Designing a minibinder against a DUF1573 domain

How does a small protein grip a surface made largely of polar and positively charged side chains, which water already solvates well? That is the problem posed by this site, a patch of beta strands and loops on a DUF1573 domain-containing protein from Crocinitomix. Each polar group that a binder buries gives up water and needs a suitable partner in return.

The target sequence: MKKLILIAGIALTITACTSNEGANDEARRTEYAKFLDSPTTIEYDEEVFNFGEVKEGEMVKHTFKFTNTGDEQLILVNVNGSCGCTVPESWPKHPIAPGEGGEISVVFNTNDRVGKAQKSIRIEANTAPVSTTAVQLVGTVVE

The starting minibinder, 85 residues long: SDPFTEEDVEEMKERIEKIKKKHPESIKSFKVELVLDPEGYSQIDIEAELTDGKYISIDFPAVVTLEEIAEIFEEYIEEYEEENA

A model of the two together, with the target as the first chain:
Amino acid sequence: MKKLILIAGIALTITACTSNEGANDEARRTEYAKFLDSPTTIEYDEEVFNFGEVKEGEMVKHTFKFTNTGDEQLILVNVNGSCGCTVPESWPKHPIAPGEGGEISVVFNTNDRVGKAQKSIRIEANTAPVSTTAVQLVGTVVE
Amino acid sequence: SDPFTEEDVEEMKERIEKIKKKHPESIKSFKVELVLDPEGYSQIDIEAELTDGKYISIDFPAVVTLEEIAEIFEEYIEEYEEENA
Repeated sequence: MKKLILIAGIALTITACTSNEGANDEARRTEYAKFLDSPTTIEYDEEVFNFGEVKEGEMVKHTFKFTNTGDEQLILVNVNGSCGCTVPESWPKHPIAPGEGGEISVVFNTNDRVGKAQKSIRIEANTAPVSTTAVQLVGTVVE
Repeated sequence: SDPFTEEDVEEMKERIEKIKKKHPESIKSFKVELVLDPEGYSQIDIEAELTDGKYISIDFPAVVTLEEIAEIFEEYIEEYEEENA
């Protein structure tokens, strides 16, 4: 699955479009704008986790580790999974200092999913060149 | 890049239907759905039931073009066919 690894590993970049100012409270928007004006870089220890083969009905749990590799504070603005079957369990809500890291824990519910699966978890942060990165769970669900 | 739209989903369905026609012994049915996050990010989810009753269940964030999605989906189908050859 060479192209899947390439999408997840090196070239997976998500360009966030600027949105019109919403109805969010002004303090939260100001805080986000401050961090977006001071971007940093993020590196994951692994961007694709292959869970191998699991039986339908099992929960696939995995923790992705990351490091703030830039010179500014890193804040994870949001972490989202696909459909209701892949959800973030925990991720740090506080700023991460340069050189420090954190963990993103995720769960994939394999009910009704016999077959091949590729599930993305999207991480929005004050990072450059793009503000959204992703990690993936890849594997096979068997009967 | 811009969020996926319902028009993109319809185009994606057309592209997957063409792939299904190219692989008539492999794909039984498929579903293409649009997922929207509260922050305005979007993705396309594809679930295909294969003729042996197994599924391919994959999702794509909006930075991936519809052409790229179709290519990746077909690679999953080709891998399935190679494994069952």

Every gain, loss or lack of change described here is a computed estimate rather than a measurement, as is every structure. In the starting model, the binder's third strand pairs backbone to backbone with target Val114, Lys116 and Gln118, while its other strands and second helix add side-chain contacts. Mutations always refer to the binder, and each variant is built from and compared with the working design, the best one so far.

What does E79A do to the second helix, where binder Glu79 forms a salt bridge with target Lys116? The mutation is predicted to be tolerated, and the working design stays as it is. Alanine makes no lasting target contact and the binder shifts. The bridge seems to contribute little, as is common for ion pairs exposed to water.

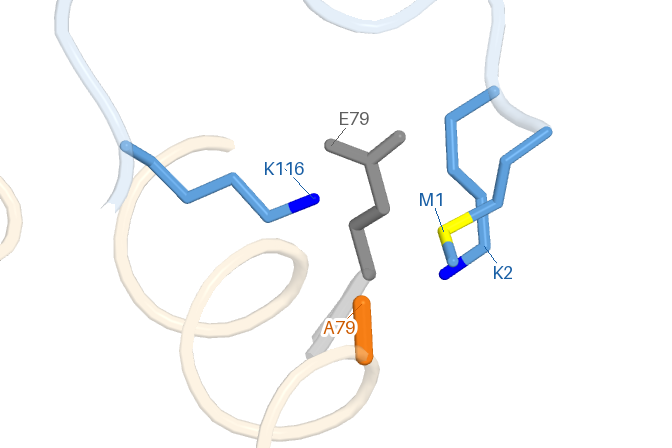
E79A is shown with target Met1, Lys2 and Lys116, with the old side chain in gray, the new one in orange and target residues in blue. Only one of the repeated predictions is pictured each time, with dashes for its possible hydrogen bonds; some don't hold up in repeat predictions, and the text doesn't count them.

What happens with D37L, which replaces a first-strand aspartate that hydrogen bonds to and rests against target Asn80? This variant is predicted to bind worse and is set aside. It cannot be placed reliably on the target, so its contacts are unknown. Leucine cannot hydrogen bond through its side chain, which may leave the target's amide without a partner.

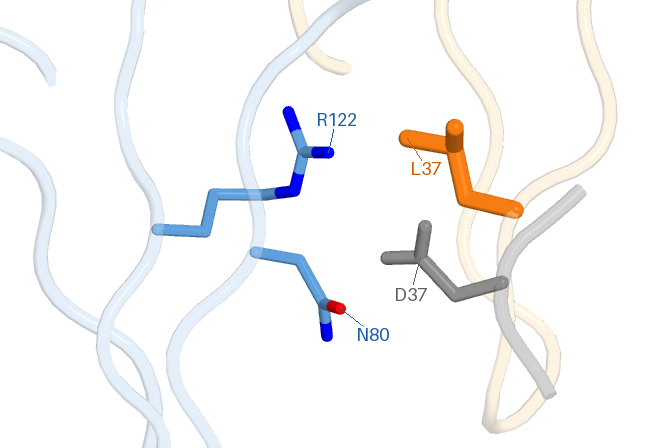
D37L is shown with target Asn80 and Arg122.

How does E39D+S57D fare? Binder Glu39, in a loop, only grazes target Asn78, Asn80 and Glu124, while binder Ser57, in the third strand, hydrogen bonds to target Lys119 and pairs with the backbone of Lys116 and Gln118. Predicted affinity rises, and both mutations enter the working design.

In the shifted complex, Asp39 hydrogen bonds to target Ser131 and Thr132. Asp57 keeps the backbone pairing and forms salt bridges with target Arg113 and Lys119, although binder Glu83 loses its bridge to Lys116. Placing a carboxylate between positive charges is a plausible source of the gain, but this variant cannot separate the two mutations.

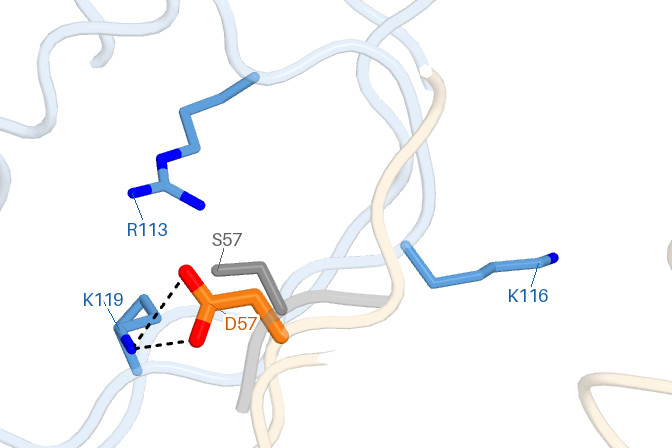
S57D is shown with target Arg113, Lys116 and Lys119.

What follows from D39L+D59A? Binder Asp39 hydrogen bonds to target Ser131 and Thr132. Binder Asp59, in the third strand, forms a salt bridge with target Lys119, hydrogen bonds to Ser82 and the backbone of Ser120, and uses its own backbone to reach Gln118 and Gln136. The pair is predicted to be severely damaging and is dropped. No dependable bound arrangement emerges. Losing the polar network around Asp59 is a likely cause, though either mutation could contribute.

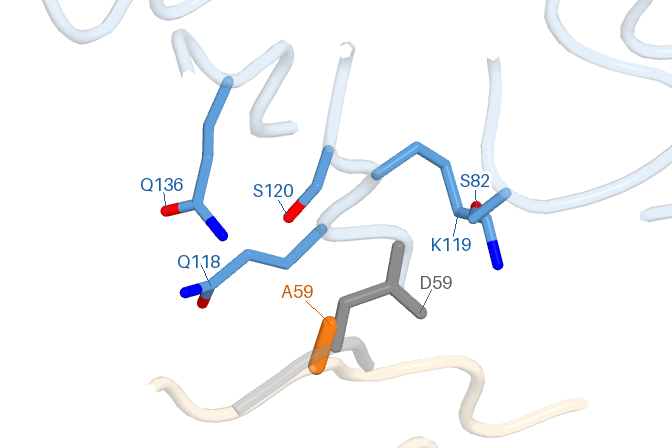
D59A is shown with target Ser82, Gln118, Lys119, Ser120 and Gln136, with the variant overlaid on the earlier design's pose.

Does L36G matter, given that binder Leu36 in the first strand has no persistent contact with the target? Predicted affinity is about the same, and leucine stays. Glycine makes no lasting contact either. The binder resettles, bringing its Gln43 and Asp59 against target Ser82 and moving an Asp59 backbone hydrogen bond from target Gln136 to Gln118, apparently with little net effect.

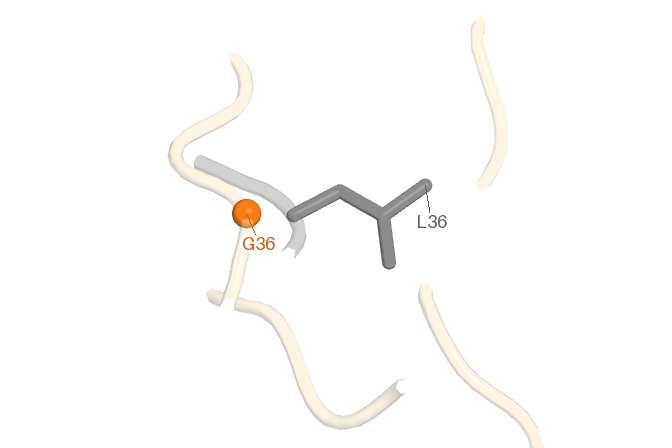
L36G is shown with the old binder overlaid on the new pose and no target residue near enough to draw.

What is the effect of D57F, which puts a ring in place of the aspartate that bridges target Arg113 and Lys119? It is computed to be unfavorable, so Asp57 remains. Phenylalanine lies against Arg113 and preserves the backbone pairing, but both salt bridges disappear. Charge complementarity seems to be worth more here than added nonpolar surface.

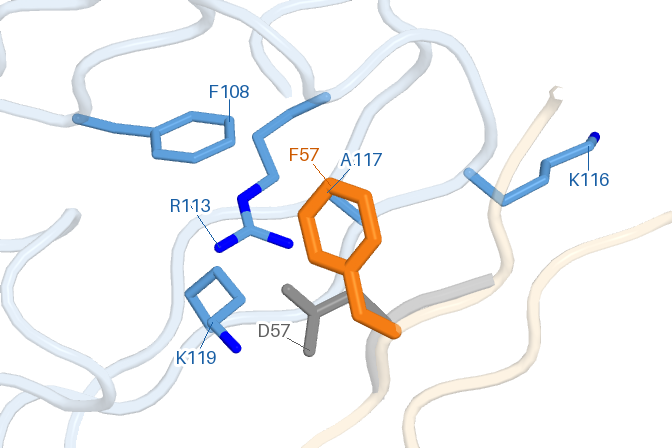
D57F is shown with target Phe108, Arg113, Lys116, Ala117 and Lys119.

How does the complex respond to E79Y, another replacement of the glutamate paired with target Lys116? The mutation is predicted to destabilize the complex and is not kept. Tyrosine finds no steady partner, and the binder moves. Since alanine is tolerated here in the starting design, the lost bridge alone is an unlikely explanation. The bulky ring may be hard to accommodate, but the contacts do not show why.

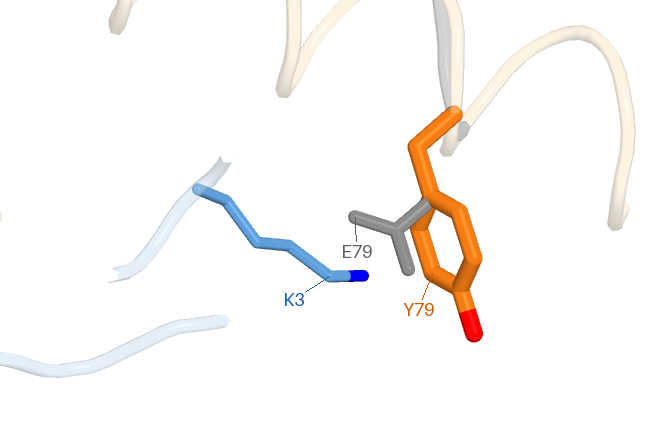
E79Y is shown with target Lys3, with the old binder overlaid on the new pose.

What about Q43F, at a second-strand glutamine that hydrogen bonds to target Ser120? Predicted affinity rises sharply, and this variant becomes the working design. Phe43 lies against target Ser82 and Ser120. As the binder repositions, its Asp37 and Asp39 gain hydrogen bonds to target Asn80 and Asn78, respectively, while its Asp59 gives up some contact. The small serines probably leave room for a broad, rigid ring to cover the surface better than a flexible glutamine does.

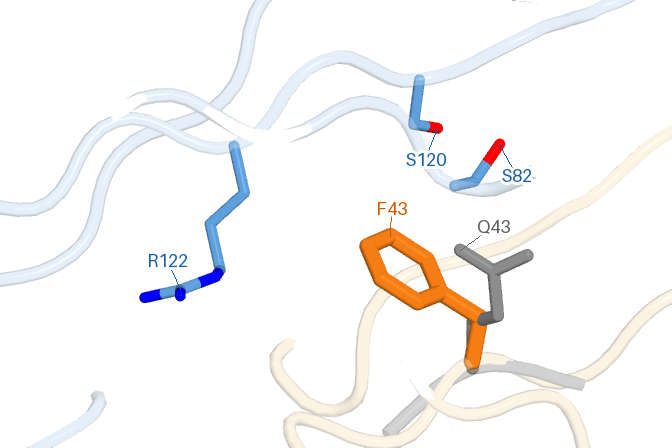
Q43F is shown with target Ser82, Ser120 and Arg122, with the old binder overlaid on the new pose.

What does E47L change farther along that strand, where binder Glu47 has no regular target partner? It is predicted to be advantageous and is carried forward. Leu47 nestles against target Arg113. Binder Phe43 also reaches target Gly81, and binder Asp45 trades a salt bridge with target Lys119 for a hydrogen bond to Ser82. Arginine has a hydrocarbon stem as well as a charged tip, which may explain why a nonpolar neighbor suits it.

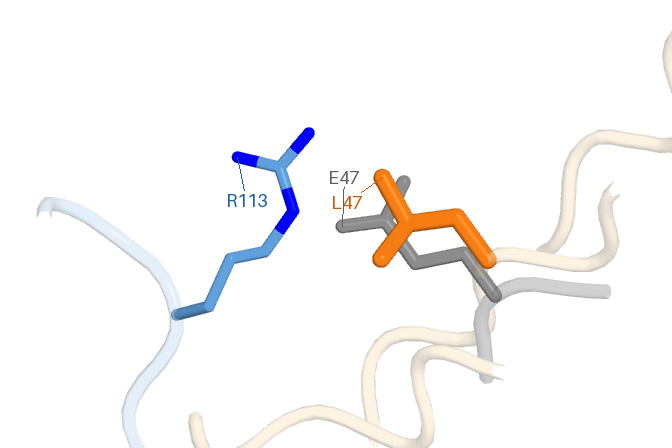
E47L is shown with target Arg113.

What happens when D39N removes the charge from the loop aspartate, now hydrogen bonded to target Asn78? The effect is computed to be neutral, and the working design keeps Asp39. Asparagine holds no steady contact in the shifted complex, suggesting that neither the charge nor that hydrogen bond matters much here.

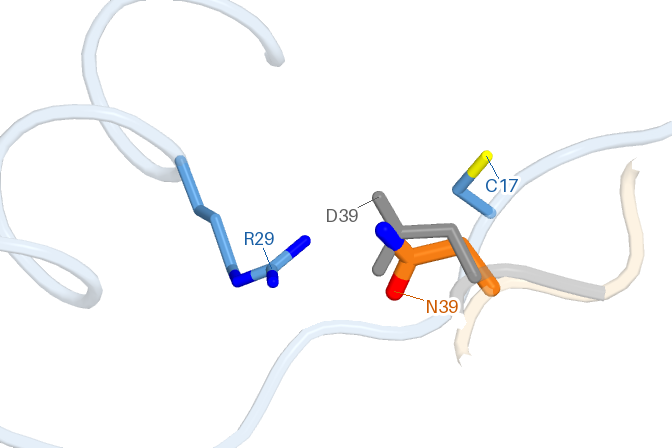
D39N is shown with target Cys17 and Arg29, with the old binder overlaid on the new pose.

Does D2P have an effect from the binder's N-terminal loop, where Asp2 makes no sustained target contact? It is predicted to be tolerated but is not adopted. Proline does not engage the target either. Contacts change elsewhere, including a new salt bridge from binder Asp39 to target Arg122 and a lost hydrogen bond from binder Asp45 to target Ser82, without evident benefit.

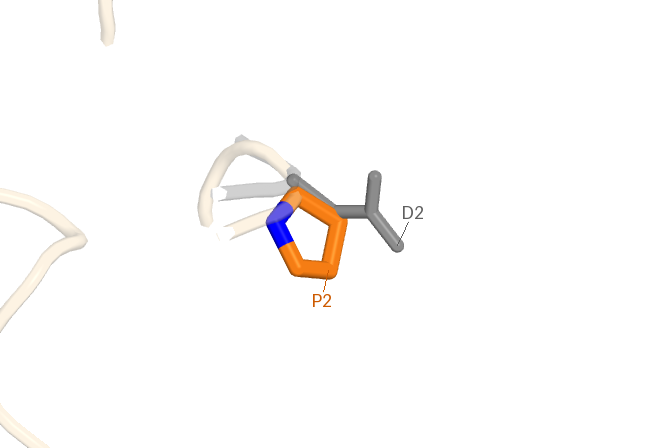
D2P is shown with the old binder overlaid on the new pose and no target residue within drawing range.

How does F43H compare, given that binder Phe43 now covers target Gly81, Ser82 and Arg122? Predicted affinity hardly moves, and phenylalanine is retained. Histidine touches only Ser82, while binder Asp37 and Pro38 settle against target Asn80 and binder Asp39 bridges to Arg122. A smaller, more polar ring seems adequate, perhaps helped by those neighboring contacts.

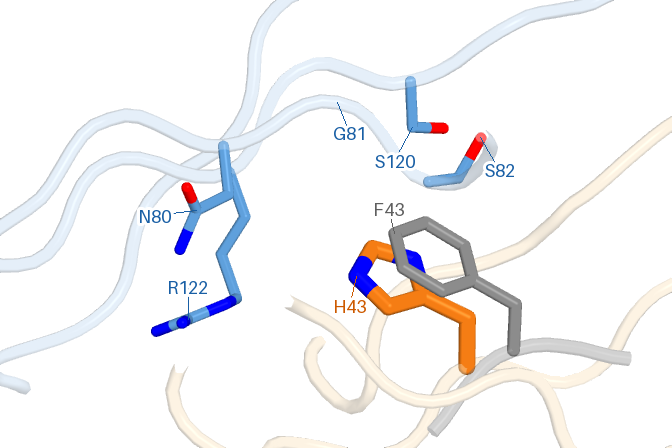
F43H is shown with target Asn80, Gly81, Ser82, Ser120 and Arg122.

What comes of F60M, at a third-strand phenylalanine that only brushes target Gln118 and Ser120? The variant is predicted to bind about as well, leaving the working design unchanged. Met60 fits against Gln118, but binder Ile58 loses its own contact with that residue, among other rearrangements. The flexible side chain appears to redistribute packing without improving it.

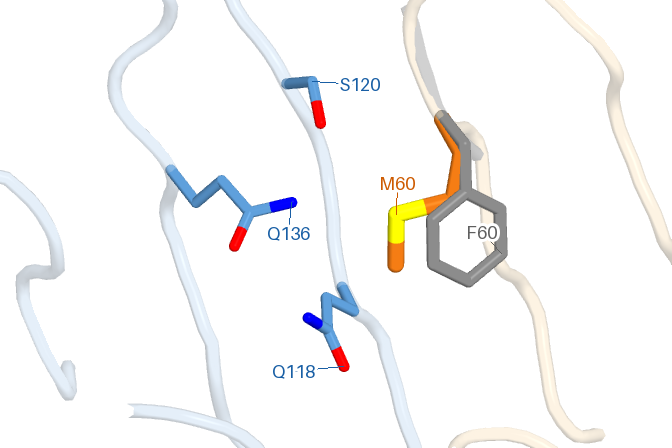
F60M is shown with target Gln118, Ser120 and Gln136, with the old binder overlaid on the new pose.

What does D59S do to the aspartate whose side chain engages target Ser82, Lys119 and Ser120? Predicted affinity falls, and Asp59 stays. Serine keeps a hydrogen bond to Ser82, and its backbone still bonds to target Gln118 and Ser120. The salt bridge to Lys119 and the side-chain bonds to Ser120 are gone, however. A short, neutral hydroxyl apparently cannot serve all the partners that a carboxylate can.

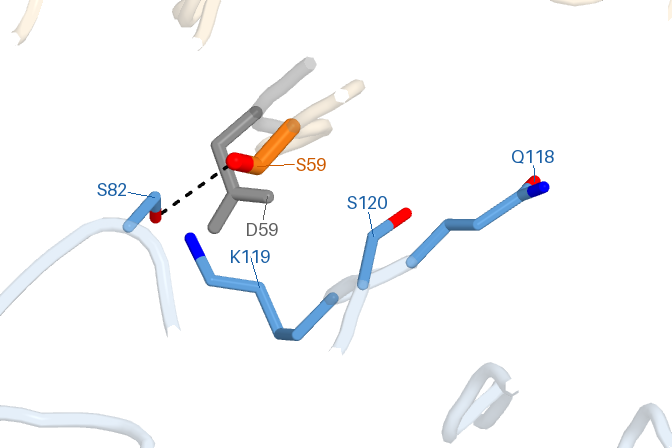
D59S is shown with target Ser82, Gln118, Lys119 and Ser120.

How does Y41E fare in the second strand, where binder Tyr41 hydrogen bonds to target Asn78 and leans on Arg122? It is computed to make little difference and is not carried forward. Glutamate still lies against Arg122 but forms no salt bridge, while binder residues 37 to 39 gain packing with target Asn78 and Asn80. Bringing opposite charges close does not guarantee a useful ion pair.

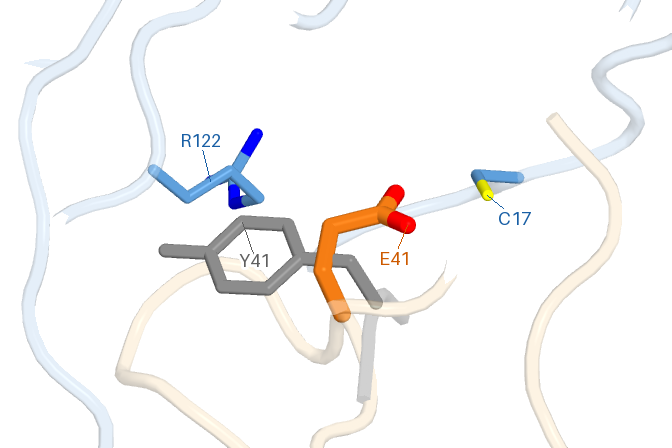
Y41E is shown with target Cys17 and Arg122, with the old binder overlaid on the new pose.

What results from F60Y, which adds a hydroxyl to the ring that lightly touches target Gln118 and Ser120? The mutation is predicted to stabilize the complex and joins the working design. Tyr60 both rests against Gln118 and hydrogen bonds to it. Elsewhere, binder residues 37 to 39 gain packing, while binder Asp45 and Glu83 lose polar contacts. Since methionine supplies packing here without a predicted gain, the new hydrogen bond is the likely difference.

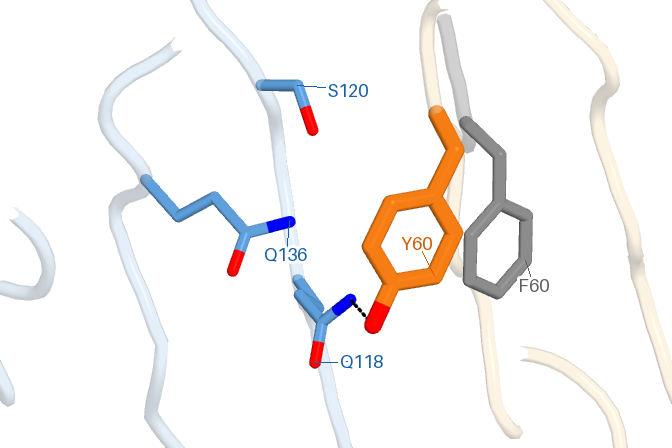
F60Y is shown with target Gln118, Ser120 and Gln136.

What happens when F43G removes the ring lying across target Gly81, Ser82, Ser120 and Arg122? The variant is predicted to bind far worse and is discarded. Glycine holds none of those contacts. In the shifted complex, binder Leu47 leaves target Arg113, and binder Asp39 approaches the like charge of target Glu124. Taken with the glutamine and histidine results, this suggests that a flat ring at position 43 helps seat the wider interface.

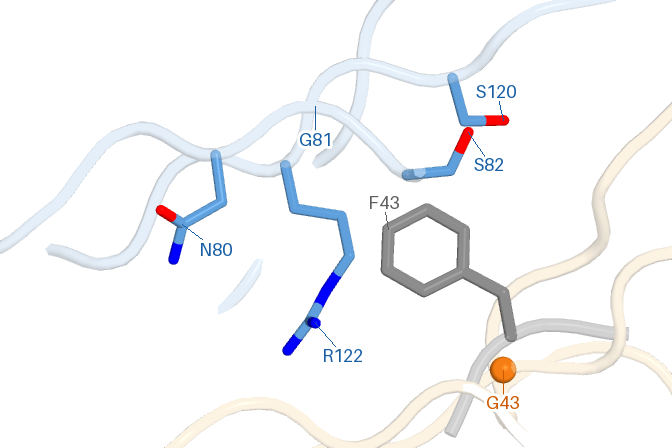
F43G is shown with target Asn80, Gly81, Ser82, Ser120 and Arg122.

The best design overall carries E39D+Q43F+E47L+S57D+F60Y. It is predicted to bind far better than the starting design, and its interface is modelled with confidence.

Its sequence: SDPFTEEDVEEMKERIEKIKKKHPESIKSFKVELVLDPDGYSFIDILAELTDGKYIDIDYPAVVTLEEIAEIFEEYIEEYEEENA

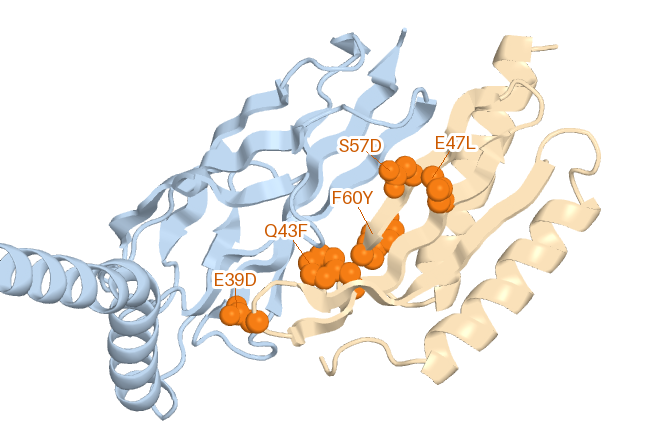
The whole final complex is shown with the target in pale blue, the binder in pale orange and the side chains that differ from the start as orange spheres.

What does this target want from a binder? The predictions favor a strand that pairs with the backbone of target Val114, Lys116 and Gln118 through binder positions 55, 57 and 59. Along it, they favor aspartate at 57 and 59 to meet target Lys119, with Asp59 also bonding to Ser82 and Ser120, and tyrosine at 60 to hydrogen bond with Gln118. On the binder's second strand, they favor a ring at 43, phenylalanine or histidine, over target Ser82, and leucine at 47 against target Arg113. Aspartate at 37 provides a polar partner for target Asn80.

The models allow more freedom at binder positions 2, 36, 39 and 41, and accept alanine at 79. They argue against stripping the side chain from 43, giving up the carboxylate at 57 or 59, and placing leucine at 37 or tyrosine at 79.